Side-chain edits in a nanobody directed at a clostridial formiminotransferase subdomain protein

The target is a protein from Clostridia that contains a formiminotransferase C-terminal subdomain, and the binder is a nanobody of 124 residues.

Target sequence: MLDFEMRYNLILSTDDVRVASYIAKGLVDIWGKEKIWARGIVREALEAQEARILTGIRDVEGVPPLKVLEYVRAVGMRFNVDVVAAEIVGDVSLRAVLSAAEQALMVEKIRPSQIRM

Starting nanobody: QVQLVESGGGLVQAGGSLRLSCAASRRTSSPRVMAWFRQAPGKEREFVAKIKLYDLETTYGDSVKGRFTISRDKGKNTVYLQMDSLKPEDTAVYYCAAHLNPFAGDYPGDFDYWGQGTQVTVSS

Predicted starting complex, target first:
């Protein structure tokens, strides 16, 4: 259960803001604006133009970050566009991180007692 | 579609220094990792150094640690390899390599883009 917005931004292998905006709209259409906001932008970094999808996830249990990544990758394939990296801005709950790991690794439950810090 | 251009190679006396540079020329997303590898005649390509361009984390091969420094121009995707205390064993063709996402390790197969190489020769 999360009481705050998770800021999760995806960096695309294109400079075309229209691709980022198209995918961002799809995210909001699928899950609803009450659960996620998303916006396509382009910014310069290291002398290159990068399209990015900015997201704020208000309900990480209803909109798992890994599902957001999977959606962006799937739609991006239609444009021959990959996700090259992502970032989390600000805080993220441990539960959100573990849920993504459980899905990616097909582990039903990673118990907090199994984690070494 | 990343083009890499190396420069700065040449002939230097043992104990000397050289600085190699590599520019990544692309208008879409810059590489997240750039690296140097080297290959001496008859040998396999050896990892020299890598840098993550966005957080500046660096990694070095054991044979060059403490003598070589990889760095990046501020705000740019040009990387440098400062090579100090050079030895004849450092003689090789030095290759710049790049990967678009941050998850490249120390193996040549981890890198999708390669420069043409620049010769470094260290004489006794």
């Amino acid at each position: 259960m999360l009481d705050f917005e998770m800021r999760y931004n995806l960096i695309l292998s294109t400079d075309d803001v229209r691709v980022a905006s198209y995918i961002a709209k799809g995210l909001v259409d699928i899950w609803g604006k009450e659960k996620i906001w998303a916006r396509g932008i382009v910014r310069e970094a290291l002398e290159a133009q990068e399209a990015r999808i900015l997201t704020g996830i208000r309900d990480v249990e209803g909109v798992p970050p890994l599902k957001v990544l999977e959606y962006v990758r799937a739609v991006g394939m239609r444009f021959n566009v990959d996700v090259v990296a992502a970032e989390i801005v600000g805080d993220v709950s441990l539960r959100a991180v573990l849920s993504a790991a459980e899905q990616a690794l097909m582990v039903e439950k990673i118990r907090p007692s199994q984690i070494r810090m | 579609q990343v083009q890499l251009v190396e420069s700065g190679g040449g002939l230097v006396q043992a104990g000397g220094s050289l600085r190699l540079s590599c520019a990544a020329s692309r208008r879409t997303s810059s590489p997240r990792v750039m690296a140097w590898f080297r290959q001496a005649p008859g040998k396999e390509r050896e990892f020299v150094a890598k840098i993550k361009l966005y957080d500046l984390e660096t990694t070095y091969g054991d044979s060059v640690k403490g003598r070589f420094t990889i760095s990046r121009d501020k705000g740019k995707n040009t990387v440098y390899l400062q090579m100090d205390s050079l030895k004849p064993e450092d003689t090789a063709v030095y290759y710049c390599a790049a990967h678009l996402n941050p998850f490249a390790g120390d193996y040549p197969g981890d890198f999708d883009y390669w420069g043409q190489g620049t010769q470094v020769t260290v004489s006794s």

The site comprises strand residues Ile11, Leu12, Ala45, Ala48, Gln49, Glu50, Arg52, Val84 and Ala85, and loop residues Ser13, Thr14, Asp15, Leu46 and Glu47. Both chains are numbered sequentially, without an antibody numbering scheme. All structures and binding outcomes here come from computation, not measurement. Each round edits the best design so far, called the template.

Round 1 combines R27M in CDR1 with N101L and P102G in CDR3. Binder Asn101 rests on target Val84, while Arg27 only grazes target Ala48 and Gln49, and Pro102 grazes Val84 and Ala85. The model suggests that these edits loosen binding. The variant has no reliable placement on the target. Losing proline may make CDR3 floppier, but the three effects cannot be separated.

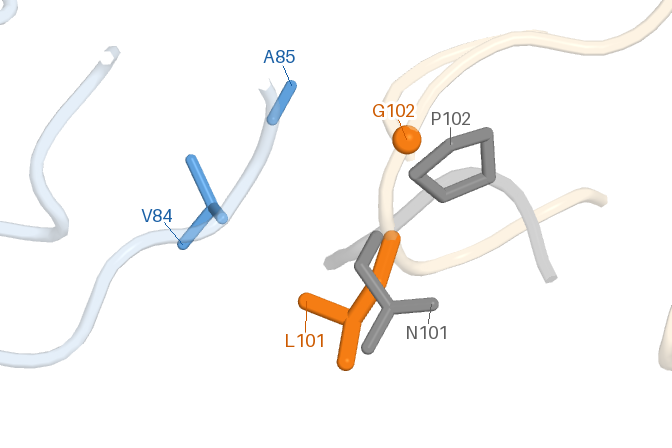
P102G and N101L near target Val84 and Ala85, with old side chains in gray, new ones in orange and target residues in blue. Only one of the repeated predictions is pictured each time, with dashes for its possible hydrogen bonds; a bond that most other predictions lack is treated as absent in the text.

Round 2 makes S29Y, Y54H and L100P. Tyr54, in CDR2, lies against target Ala45 and Leu46 and hydrogen-bonds to Glu50. Binder Ser29 lightly touches target Leu12, Ser13, Thr14 and Ala48, and binder Leu100 brushes Val84. The set is predicted to be detrimental, and its contacts are uncertain. Crowding at 29, a more polar ring at 54 or a constrained backbone at 100 could each contribute.

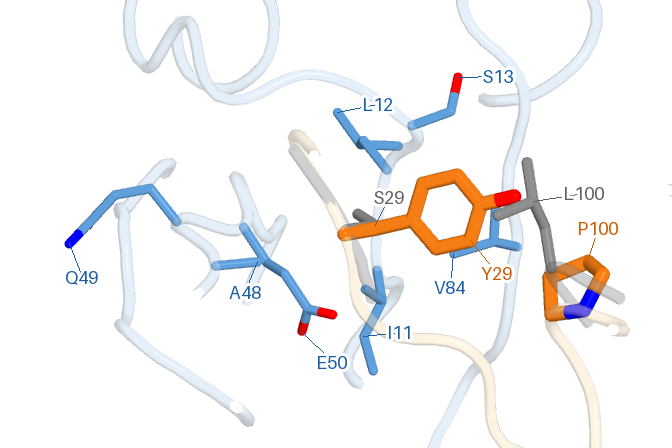
S29Y and L100P with nearby target residues, including Leu12, Ser13, Glu50 and Val84.

Round 3 tests R32I in CDR1. Arg32 forms a salt bridge with target Glu50 and contacts Ala85, although it also sits near the like charge of target Arg52. The predicted interface is worse than the template's, with no dependable binding geometry. Isoleucine cannot pair with a carboxylate, so the salt bridge is probably worth more than relief from the repulsion.

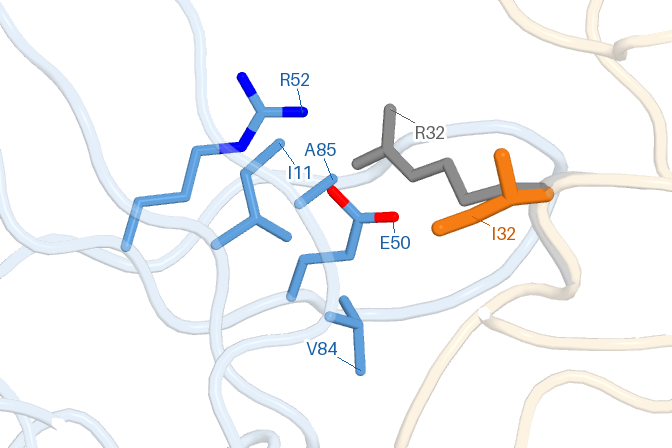
R32I laid onto the template's pose, near target Glu50, Arg52 and Ala85.

Round 4 makes S29A, removing the hydroxyl from the serine that skims target Leu12 to Thr14 and Ala48. Predicted affinity is about the same, and the template is retained. Ala29 settles against target Ser13, while binder Thr28 loses contact with Asp15. The hydroxyl appears dispensable, and the gain and loss may offset each other.

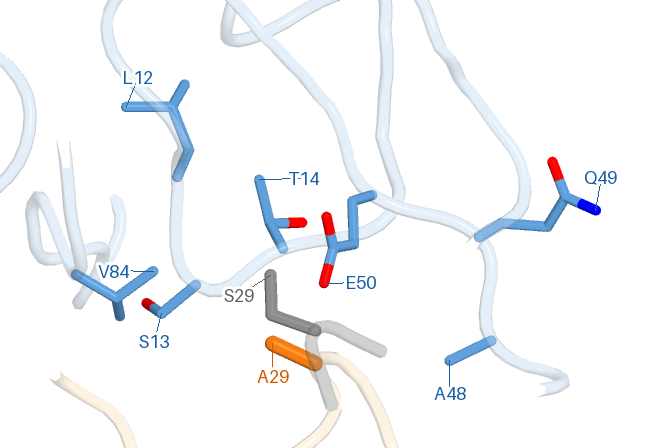
S29A beside target Leu12, Ser13, Thr14 and Ala48.

Round 5 applies Y54S to the binder ring that covers target Ala45 and Leu46 and bonds to Glu50. The model indicates looser binding and cannot place the nanobody with confidence. Serine keeps a hydroxyl but is likely too short to reach the glutamate or cover the nonpolar patch.

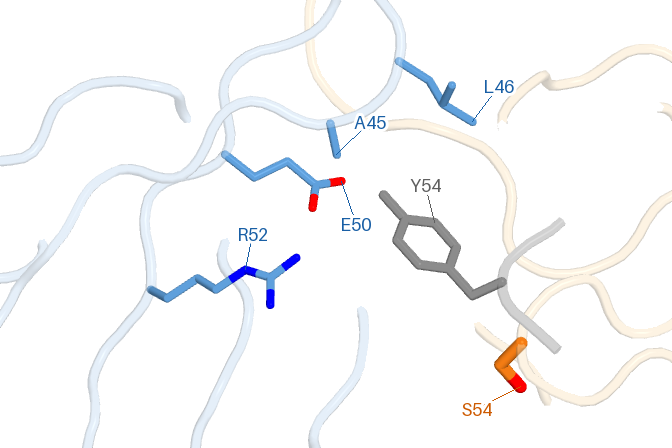
Y54S near target Ala45, Leu46 and Glu50.

Round 6 makes N101Q, adding one methylene to the CDR3 amide that rests on target Val84. The edit is predicted to harm binding, and no trustworthy arrangement emerges. Asparagine's shorter reach may suit the space or the loop's shape, but its contact with Val84 does not explain such sensitivity.

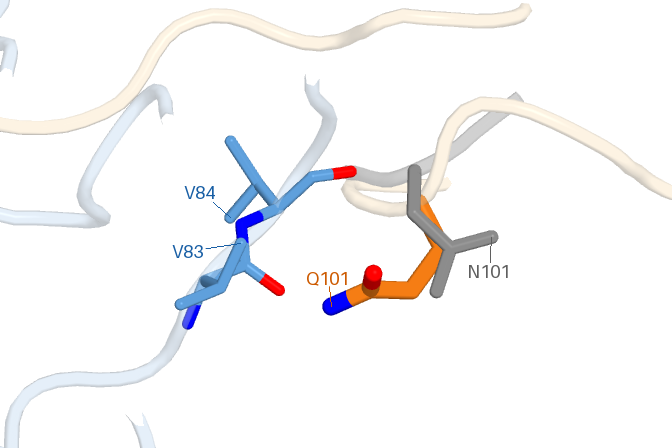
N101Q laid onto the template's pose, beside target Val83 and Val84.

Round 7 combines R26L, R27H and S29W in CDR1. All three original residues make only glancing contact, Arg26 with target Glu47 and Ala48, Arg27 with Ala48 and Gln49, and Ser29 with the Ser13 region. The computed interface is poorer than the template's, and its geometry is unresolved. Tryptophan may be too bulky at 29, though two arginines are removed at the same time.

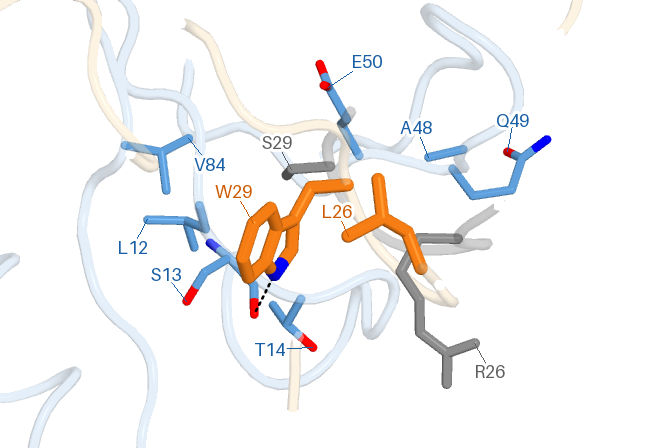
S29W and R26L with surrounding target residues, including Ser13, Thr14, Ala48 and Gln49.

Round 8 tests Y54R, again replacing the tyrosine that meets target Ala45, Leu46 and Glu50. Predicted affinity is lower, with no well-defined complex. Arginine could in principle pair with Glu50, but it adds positive charge near target Arg52 and binder Arg32. As with serine, losing the ring over the nonpolar patch is a plausible cause.

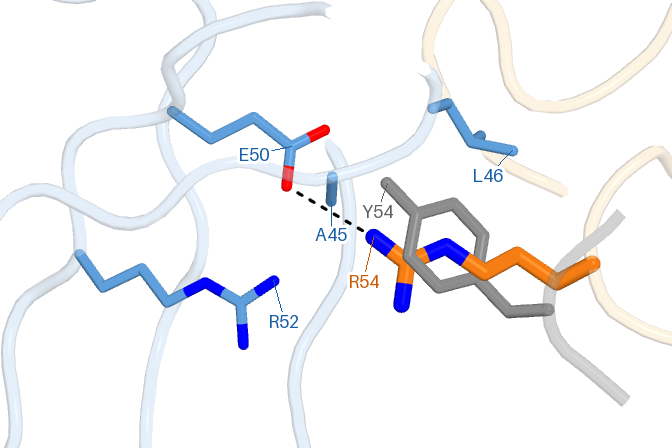
Y54R near target Ala45, Leu46, Glu50 and Arg52.

Round 9 rewrites three consecutive CDR1 residues with T28V, S29G and S30Y. Thr28 contacts target Thr14 and Asp15, Ser29 touches the site lightly, and Ser30 lies against target Leu46 and hydrogen-bonds to its backbone. The model suggests that binding loosens, and the new contacts cannot be assigned. Tyrosine is unlikely to reproduce serine's short-range bond and glycine adds flexibility, but no edit is isolated.

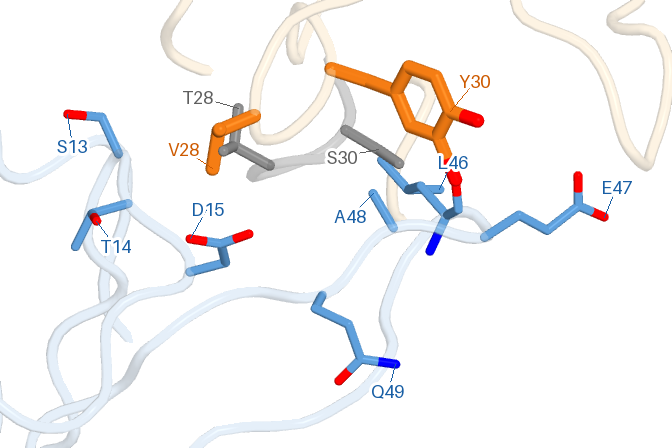
S30Y and T28V near target Thr14, Asp15, Leu46 and Glu47.

Round 10 makes R27W, S29R and N101V. Binder Arg27 and Ser29 brush the target around Ala48, and Asn101 contacts target Val84. The combination is predicted to be unfavorable and yields no reliable pose. As in rounds 2 and 7, a large residue at 29 accompanies the decline, and as in rounds 1 and 6, so does the loss of Asn101.

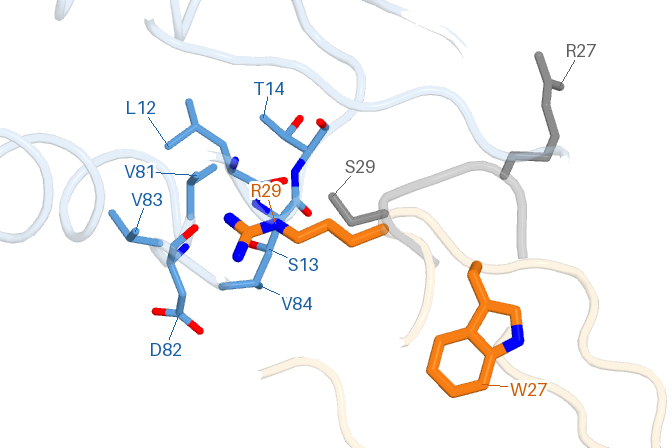
S29R and R27W laid onto the template's pose, near target Leu12 to Thr14 and Val81 to Val84.

Round 11 applies T28R to the threonine lying against target Thr14 and Asp15. The predicted interface is worse than the template's, and the nanobody's position becomes uncertain. A nearby aspartate does not guarantee a useful salt bridge, and the long, charged side chain may fit this loop poorly.

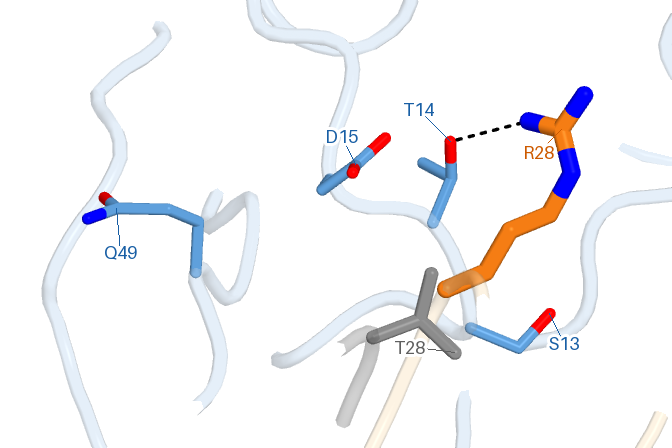
T28R beside target Ser13, Thr14, Asp15 and Gln49.

Round 12 combines T28V, S29A and Y54F, each removing a hydroxyl with little change in size. Binder Thr28 contacts target Thr14 and Asp15, Ser29 skims the Ser13 region, and Tyr54 meets Ala45, Leu46 and Glu50. Predicted affinity is far higher, and this variant becomes the template, carrying all three edits forward.

Val28 now spans target Ser13, Thr14 and Asp15, Ala29 rests against Glu50, and binder Ser30 gains a backbone hydrogen bond to Glu50. Phe54 still covers Ala45 and Leu46 but gives up the tyrosine's hydrogen bond, and the salt bridge between framework Lys76 and target Glu47 is also lost. CDR1 may seat more closely once these polar groups are gone. S29A was neutral alone, so the predicted gain presumably needs at least one of the other edits, but their shares are unknown.

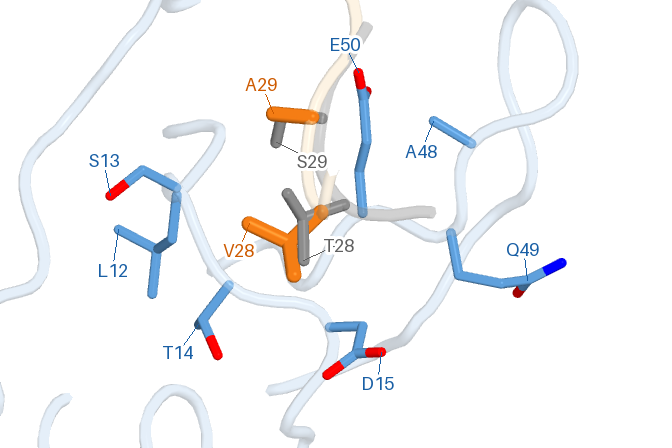
T28V and S29A near target Ser13, Thr14, Asp15 and Glu50.

Round 13 tests V28M, lengthening the residue that spans target Ser13 to Asp15. The model suggests essentially unchanged binding, so Val28 stays. Met28 keeps Thr14 and Asp15 but not Ser13, and binder Arg32 loses contact with target Ala85. Since methionine is tolerated, the trouble with arginine in round 11 may lie more in charge than in length, although the templates differ.

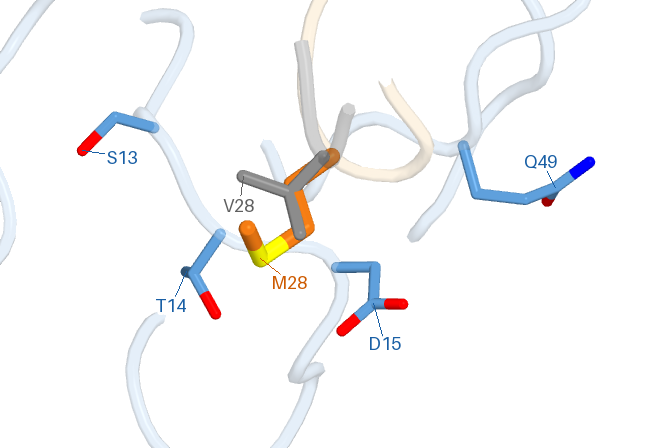
V28M beside target Ser13, Thr14 and Asp15.

Round 14 makes V28I, L53I and F54N. Binder Val28 contacts target Ser13 to Asp15, Leu53 touches Leu46, and Phe54 covers Ala45 and Leu46. The edits are predicted to be strongly detrimental, leaving no credible placement. Trading the ring for a small amide is the likeliest cause given rounds 5 and 8, though either isoleucine could contribute.

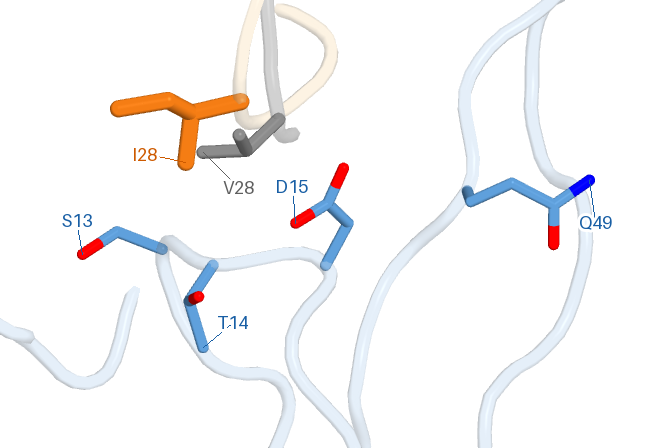
V28I beside target Ser13, Thr14, Asp15 and Gln49.

Round 15 applies R26V to a CDR1 arginine that has no consistent target contact in the template. The predicted interface is far better, and the edit is carried into a new template. Val26 nestles against target Glu47 and Ala48, and framework Asn77 also meets Glu47, while binder Arg32 loses contact with Ala85. A compact nonpolar group seems to fit here better than a mobile charged one, even beside a glutamate. Leucine at 26 in round 7 came with two other edits, so that result says little about this position.

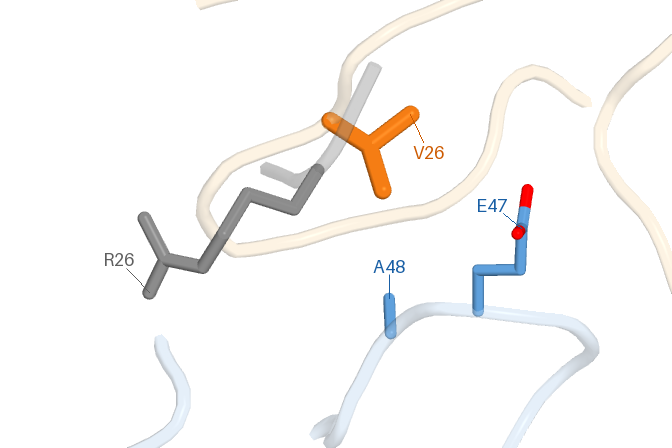
R26V beside target Glu47 and Ala48.

Round 16 makes S30F. In the template, Ser30 touches target Leu46, hydrogen-bonds to the backbone of Ala45 and makes a backbone hydrogen bond with Glu50. Predicted affinity is far lower, and the edit is not kept. Phe30 retains the Leu46 contact and the Glu50 bond but loses the bond to Ala45. Binder Val28 shifts from Ser13 toward Asp15, Val26 leaves Glu47, and framework Arg72 leaves Leu46. The ring probably displaces its neighbors while removing a polar anchor, which would also fit the result with tyrosine in round 9.

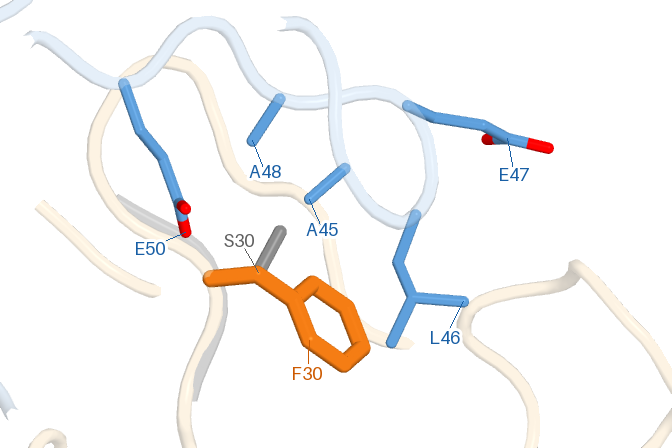
S30F among target Ala45, Leu46, Glu47, Ala48 and Glu50.

The best design overall is the round 15 variant, carrying R26V, T28V, S29A and Y54F. It is predicted to bind far better than the starting nanobody, and its interface is modeled with confidence.

Final nanobody: QVQLVESGGGLVQAGGSLRLSCAASVRVASPRVMAWFRQAPGKEREFVAKIKLFDLETTYGDSVKGRFTISRDKGKNTVYLQMDSLKPEDTAVYYCAAHLNPFAGDYPGDFDYWGQGTQVTVSS

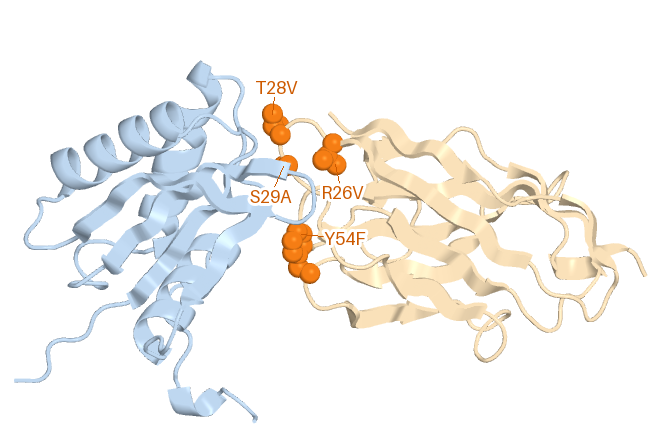
The final complex, with the target in pale blue, the binder in pale orange and side chains that differ from the start as orange spheres.

For this target, the predictions favor a CDR1 of compact side chains. These are Val26 against target Glu47 and Ala48, valine or methionine at 28 against the Thr14 loop, and a small residue such as Ala29 beside Glu50. Two polar residues appear worth keeping, Ser30 for its hydrogen bond to the target backbone and Arg32 for its salt bridge with Glu50. Target Leu46 gathers binder Leu53 and Phe54 along with framework Arg72 and Asn77, and position 54 does best with a phenyl ring over Ala45 and Leu46. In CDR3, Asn101 on target Val84 is favored over every replacement tried.

The predictions disfavor bulk at 30, removing the charge at 32, small polar or charged residues at 54, and arginine at 26 or 28 despite the acidic target residues nearby. Large residues at 29 also look unfavorable, although they were tried only alongside other edits.